Biochemist: A histidine, with another one helical turn away, marks a binding site on the bacterial lactose-specific phosphotransferase enzyme IIA component.

The target sequence is: MEEYQEIIMGIITNSGVAKSKAMDAIALAQKGNTQLAAERLEESKAELVKAHKSQTRLIQQEAGGTAHEVTLLMVHAQDHLMSAITTKDLAGHMIELYNRLNRYEDITNHTSNGGNNG

The starting minibinder, 91 residues long, is: MRRIHKKVVRIFKEVIKEDPRGRAQVKAAKREGEREYRAARTKEAETEVIMLMLVFLVDFVEELAAQGNPKSVELFKEVKEVTKELFRAAR

Co-folded model of the target and the binder:
């Protein structure tokens, strides 16, 4: 059914956007752009909410008596969704790691400059 | 449907420009999609070909994201918008 394919493609495309934003958030944190990295990660989470809502629509249709066949395209969409969720979760940890590294470098550089006692 | 197909082909070309490592694979998928579109004889067949091309594009743009290419965000936005156009036109 056309609606089913549209829902599947919605899962795929929203997951793709979420994964890209999570990867971009990591890169921003690496450059020291802490606030923008956090904002980009929240945008990633918002896209995943959209993908999850699409999946929920399919579950509700099945519970209401409209079952769809499990197709290779649907399996592919689940792969994209799980990959994006994992990437978003790991991105959160990597952003925190980069934030701590950036603060450590600031402390170390400041200490080195001020600690030259001759 | 033809206008939507042209937009999809244009996005393939943008991915080719951005991914020298995967260029041959992306070119091959683009050529196959173009061949299948020319062979399609119904609106339903055309829609299916374009949808599958978009699925391949998602995979290719995800590879750009994995490489850290920030163009992946813009390219996914284009893929998402063309996908919406496809299903509006298919109704």
């Amino acid at each position: 059914m056309e609606e089913y394919q549209e829902i599947i493609m919605g899962i795929i495309t929203n997951s793709g956007v979420a994964k890209s934003k999570a990867m971009d958030a990591i890169a921003l944190a690496q450059k020291g752009n802490t606030q923008l990295a956090a904002e980009r990660l929240e945008e990633s989470k918002a896209e995943l909410v959209k993908a999850h809502k699409s999946q929920t629509r399919l579950i509700q249709q099945e519970a209401g008596g409209t079952a769809h066949e499990v197709t290779l395209l649907m399996v592919h969409a689940q792969d994209h969704l799980m990959s994006a969720i994992t990437t978003k979760d790991l991105a959160g940890h990597m952003i925190e790691l980069y934030n701590r590294l950036n603060r450590y470098e600031d402390i170390t550089n400041h200490t080195s400059n001020g600690g030259n006692n001759g | 449907m033809r206008r939507i197909h042209k937009k999809v082909v244009r996005i393939f070309k943008e991915v080719i420009k951005e991914d020298p490592r995967g260029r041959a694979q992306v070119k091959a998928a683009k050529r196959e999609g173009e061949r299948e579109y020319r062979a399609a004889r119904t609106k339903e067949a055309e829609t299916e070909v374009i949808m599958l091309m978009l699925v391949f594009l998602v995979d290719f743009v995800e590879e750009l994201a994995a490489q850290g290419n920030p163009k992946s965000v813009e390219l996914f936005k284009e893929v998402k918008e063309v996908t919406k156009e496809l299903f509006r036109a298919a109704r």

How do they meet?

Structural biologist: Binder helices 3 and 4 lie against a helical face of the target that includes those histidines, H76 and H80. Every structure and binding verdict here comes from prediction, with nothing measured. Each mutant is compared with the template, the best design so far, and a mutation carries forward only if it improves on that design.

Biochemist: Binder R91, in the terminal loop, forms a salt bridge with target E6. In what direction, if any, would R91F move binding?

Structural biologist: Sharply downward, by prediction. The mutant has no reliable placement on the target. Phenylalanine cannot pair with a carboxylate, so the lost charge is a plausible cause.

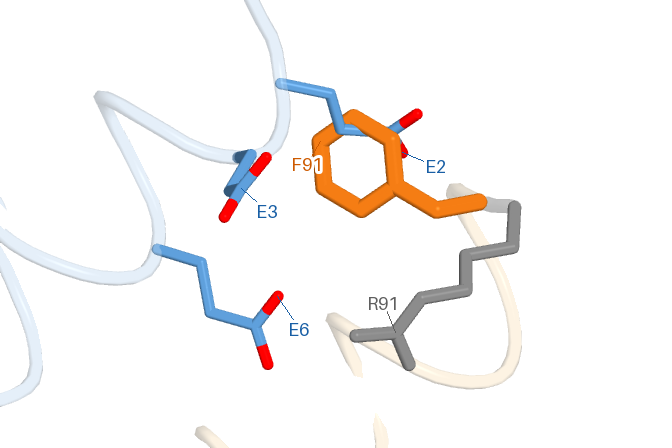
R91F laid onto the template's pose near target E2, E3 and E6, with the old side chain gray, the new one orange and target residues blue. Dashes in these pictures mark polar contacts in a single prediction; the discussion ignores those that don't recur across predictions.

Biochemist: Q25, on binder helix 2, has no lasting contact with the target. Does Q25E make this a weaker binder?

Structural biologist: No, predicted binding is essentially unchanged. Glutamate also stays clear of the target, so its charge probably matters little.

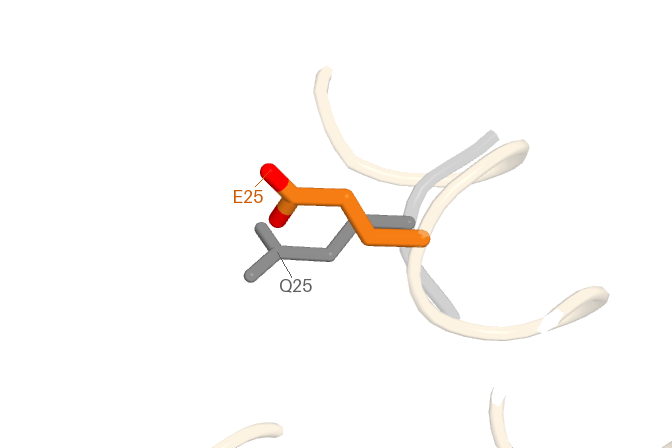
Q25E, with no target residue close enough to draw.

Biochemist: D59, on binder helix 3, hydrogen-bonds to target H76 and H80. Is the D59Y mutant going to bind worse?

Structural biologist: Yes, it is predicted to be far worse, and no dependable pose emerges. Tyrosine likely cannot reproduce the way a compact carboxylate engages both histidines.

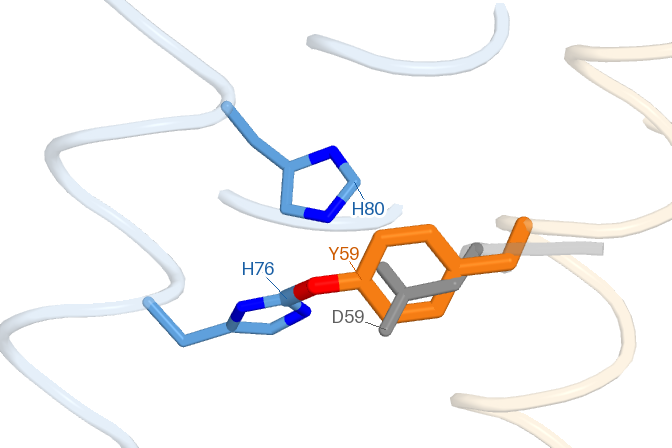
D59Y with target H76 and H80.

Biochemist: V73, on binder helix 4, rests against target S20. Does V73L make the binder stickier?

Structural biologist: No, about equally sticky in the model. Leucine touches target K21 and D24 as well as S20, but brushing these polar residues with more hydrocarbon apparently adds little.

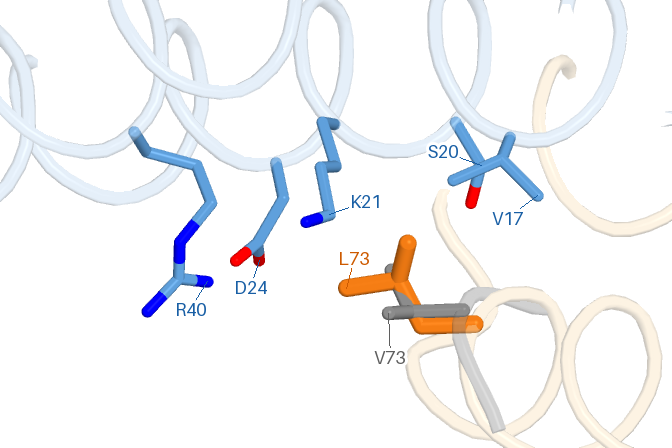
V73L with target S20, K21 and D24.

Biochemist: A66, on binder helix 3, only grazes target M23. Is it true, as my colleague thinks, that A66E binds more poorly than the template?

Structural biologist: No, it is predicted to bind more strongly, and it becomes the template. E66 lies against target K19 and forms a salt bridge with it. That pairing probably outweighs the loss of packing between binder E62 and target H80.

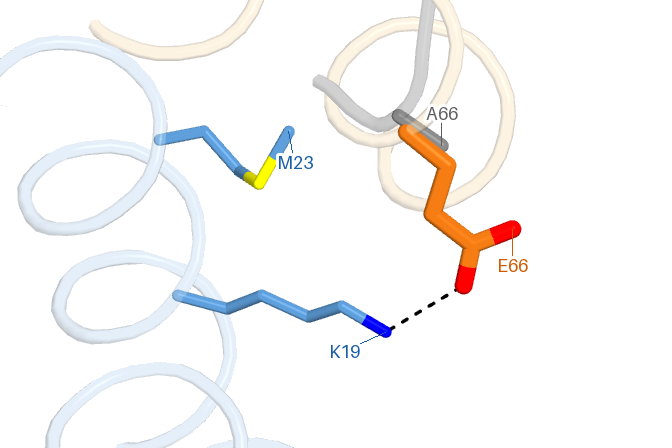
A66E with target K19 and M23.

Biochemist: K77, on binder helix 4, sits near another positive charge, target K21. If the template acquires K77E, which way would binding move?

Structural biologist: Upward, the prediction says, so K77E joins A66E in the template. E77 forms a salt bridge with target K21 and leans on V17. Turning repulsion into attraction likely explains the gain, even though E77 is near the target's negative E47 and binder K80 loses a hydrogen bond to target N14.

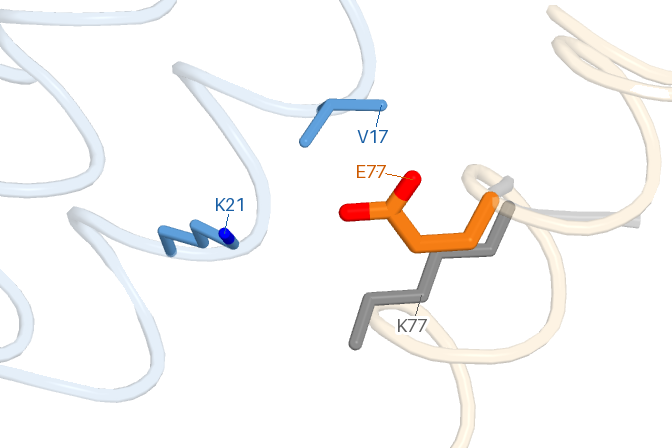
K77E with target V17 and K21.

Biochemist: Back to binder D59 and its hydrogen bonds to target H76 and H80. In what direction, if any, would D59V move binding?

Structural biologist: Steeply downward in the model, with no trustworthy pose. Small valine fails as bulky tyrosine does, which suggests that the missing carboxylate matters more than size.

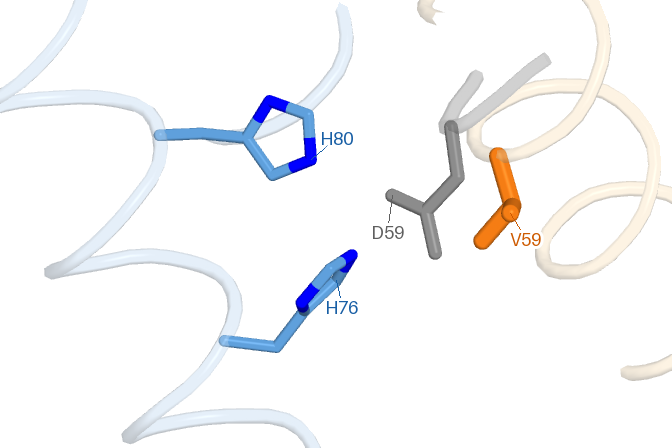
D59V with target H76 and H80.

Biochemist: K80, on binder helix 4, touches target T13 and forms a salt bridge with E47, close to the target's K50. Does K80H weaken binding?

Structural biologist: Yes, predicted binding is much weaker. The histidine still touches target T13 and hydrogen-bonds to it and N14, but the salt bridge is gone. Binder M51 also loses target L73, and binder T83 loses T13. A shorter, mostly neutral side chain probably cannot replace lysine's reach and charge.

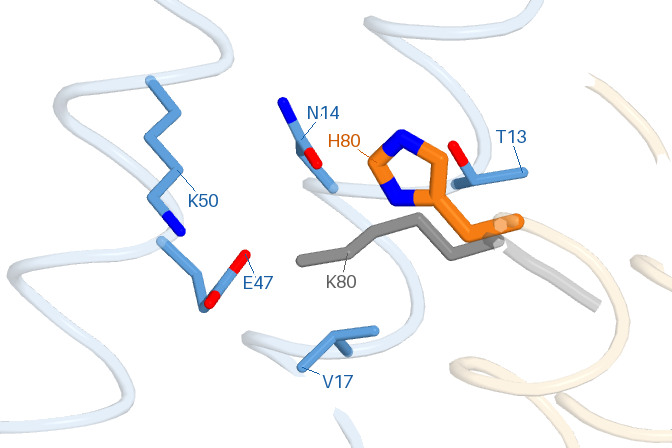
K80H with target T13, N14, E47 and K50.

Biochemist: F87, on binder helix 4, covers target Q5, E6 and M9. Is the F87L mutant going to bind worse?

Structural biologist: Yes, far worse by prediction. Leucine reaches only E6, so the broad ring seems necessary to span this patch. Some contacts form elsewhere, but others disappear, including the salt bridge from binder E77 to target K21.

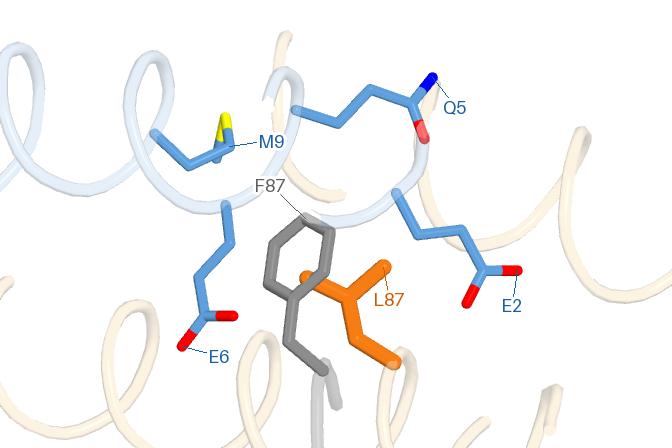
F87L with target Q5, E6 and M9.

Biochemist: E62, on binder helix 3, lies against target K19, pairs with its charge and hydrogen-bonds to target H80. Does E62H make the binder stickier?

Structural biologist: No, much less sticky in the model. Histidine presses against both residues and hydrogen-bonds to K19, without a salt bridge. Either the lost charge or an awkwardly fitting ring could be responsible.

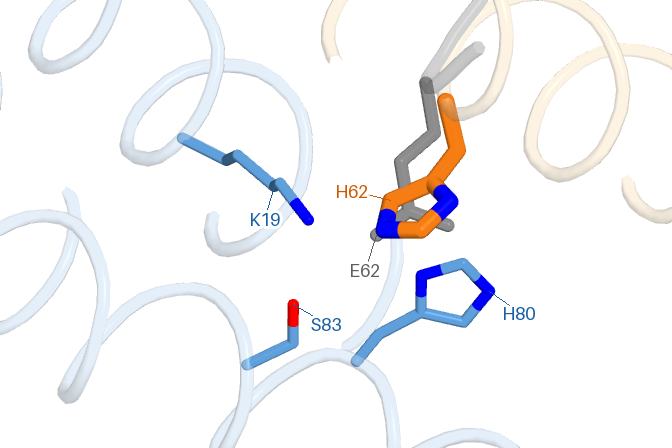
E62H with target K19, H80 and S83.

Biochemist: My colleague expects E62D, at that same position beside target K19 and H80, to bind more poorly than the template. What is your opinion?

Structural biologist: Predicted binding is comparable. Aspartate keeps the salt bridge to K19 and touches H80 without the hydrogen bond, so that bond looks dispensable.

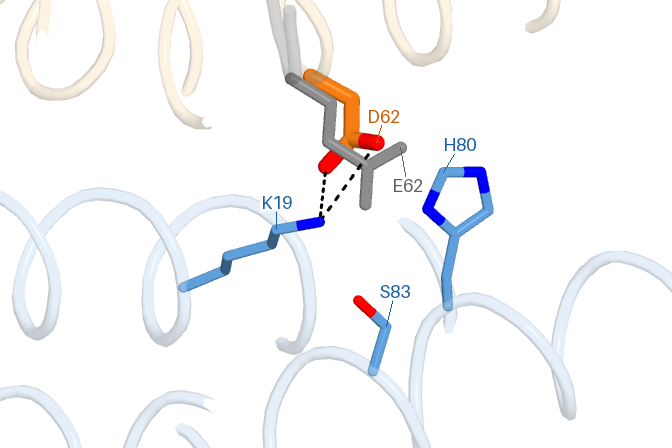
E62D with target K19, H80 and S83.

Biochemist: F76, on binder helix 4, sits over target G16, V17 and S20. Supposing the template acquires F76Q, which way would binding move?

Structural biologist: Upward, by a large predicted margin, and F76Q enters the template. Glutamine keeps G16 and V17 but leaves S20, while binder A65 gains contact with target M23. A slimmer, flexible side chain may let the helices settle together better, though the contacts alone hardly explain so large a gain.

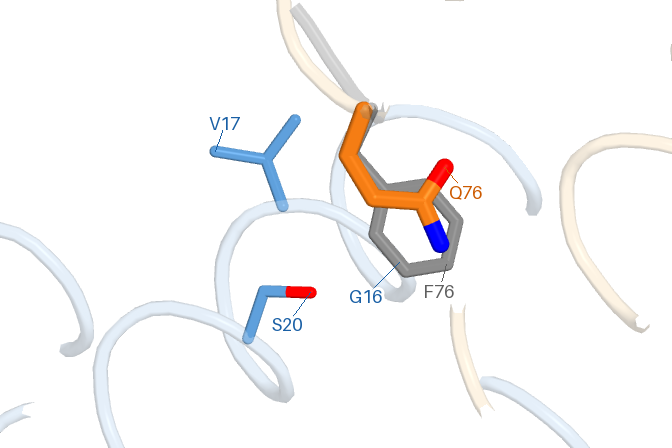
F76Q with target G16, V17 and S20.

Biochemist: L54, on binder helix 3, just brushes target M9. Where, if anywhere, would L54Y move binding?

Structural biologist: Downward, according to the prediction. Tyrosine also just brushes M9, so the contacts offer no explanation. Its bulk may disturb the binder's own packing.

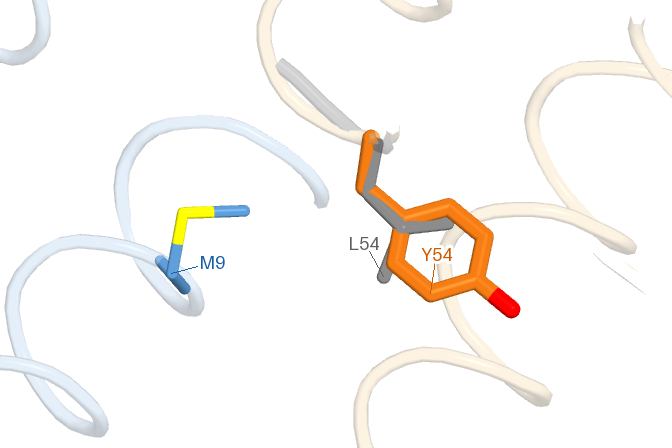
L54Y with target M9.

Biochemist: Binder E62 still has its salt bridge to target K19 and its hydrogen bond to H80. Does E62S make this a weaker binder?

Structural biologist: No, computed binding is about the same, although serine only skims target G16, K19 and H80. The charge appears optional in this template, perhaps because binder E66 also pairs with K19. That points to the ring's fit as the likelier problem with E62H.

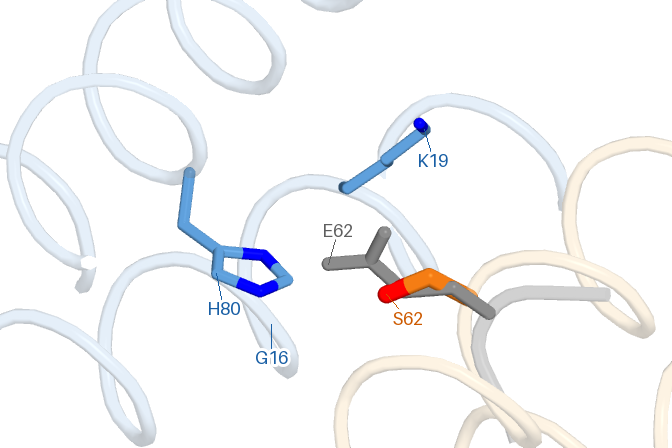
E62S with target G16, K19 and H80.

Biochemist: V26, on binder helix 2, makes no consistent target contact. Is the V26T mutant going to bind worse?

Structural biologist: No, it is expected to bind about equally. Threonine has a similar shape and likewise stays out of the interface, which probably explains the tolerance.

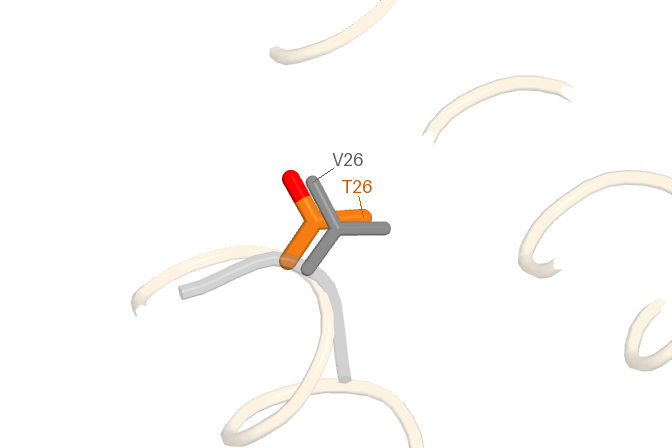
V26T, with no target residue near enough to show.

Biochemist: Returning to binder L54 and its glancing contact with target M9, does L54V make the binder stickier?

Structural biologist: No, about equally sticky by prediction. Valine sits more firmly against M9, but binder T83 loses its own contact with that methionine, so the changes may cancel.

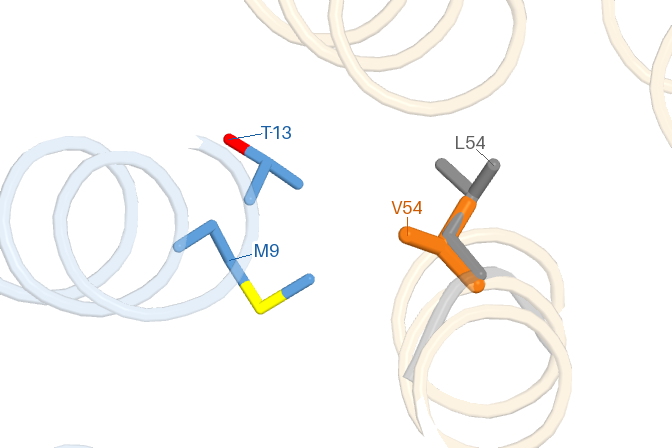
L54V with target M9 and T13.

Biochemist: Binder F87 spans target Q5, E6 and M9. Is my colleague justified in thinking that F87Y binds more poorly?

Structural biologist: No, modelled binding is comparable. Tyrosine covers the same patch, and both it and binder E48 gain hydrogen bonds to target Q5, without evident benefit. Set beside F87L, this suggests that the aromatic ring is what counts.

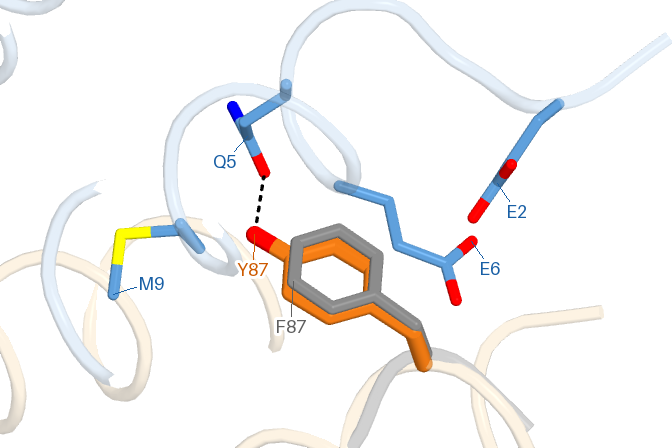
F87Y with target Q5, E6 and M9.

Biochemist: In the current template, binder V73 touches target S20, K21 and D24. With V73D, which way would binding move?

Structural biologist: Downward, in the prediction. Aspartate forms salt bridges with target K21 and R40, but it sits near the target's acidic D24 and E43 and retains packing only with K21. Repulsion and lost packing probably outweigh the new pairs.

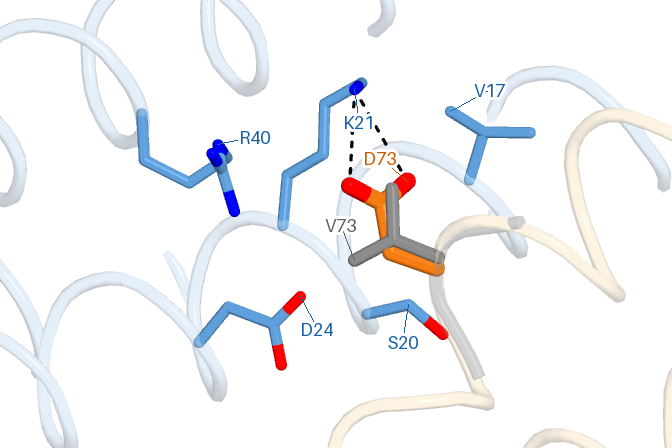
V73D with target S20, K21, D24 and R40.

Biochemist: Which design comes out best overall?

Structural biologist: The one carrying A66E, K77E and F76Q, which is predicted to bind far better than the start, with a confidently modelled interface.

Its sequence is: MRRIHKKVVRIFKEVIKEDPRGRAQVKAAKREGEREYRAARTKEAETEVIMLMLVFLVDFVEELAEQGNPKSVELQEEVKEVTKELFRAAR

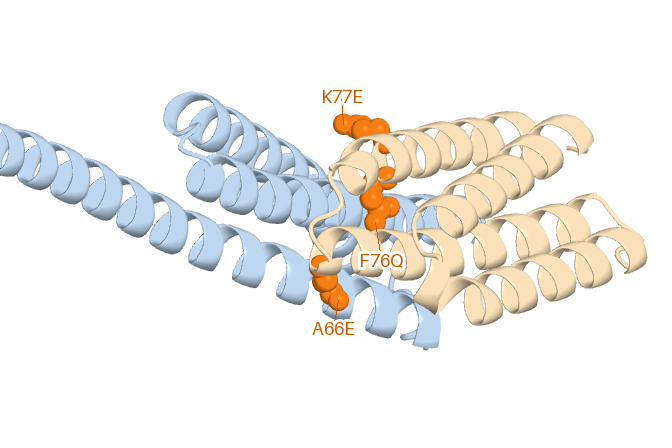
The whole final complex, with the target pale blue, the binder pale orange and the side chains changed by A66E, F76Q and K77E as orange spheres.

Biochemist: So what does this target want from a binder?

Structural biologist: The predictions favor aspartate at binder position 59, facing target H76 and H80, and an aromatic ring at 87, over target Q5, E6 and M9. They also favor matched charges: binder E66 and E77 against target K19 and K21, and binder K80 and R91 against target E47 and E6. At 76, over target G16 and V17, glutamine is much preferred to phenylalanine. Binder M51, V55 and V58 supply hydrophobic contact with the target's M9, I12 and L73 patch, though no mutant tests them.

Binder position 62 accepts either acid or serine, while 54 and 73 accept leucine or valine. The predictions argue against histidine at 62 or 80, tyrosine at 54, leucine at 87, and trading the charge at 59 or 91 for a hydrophobic side chain. They also disfavor aspartate at 73, where the target's mixed charges seem better met by a neutral residue.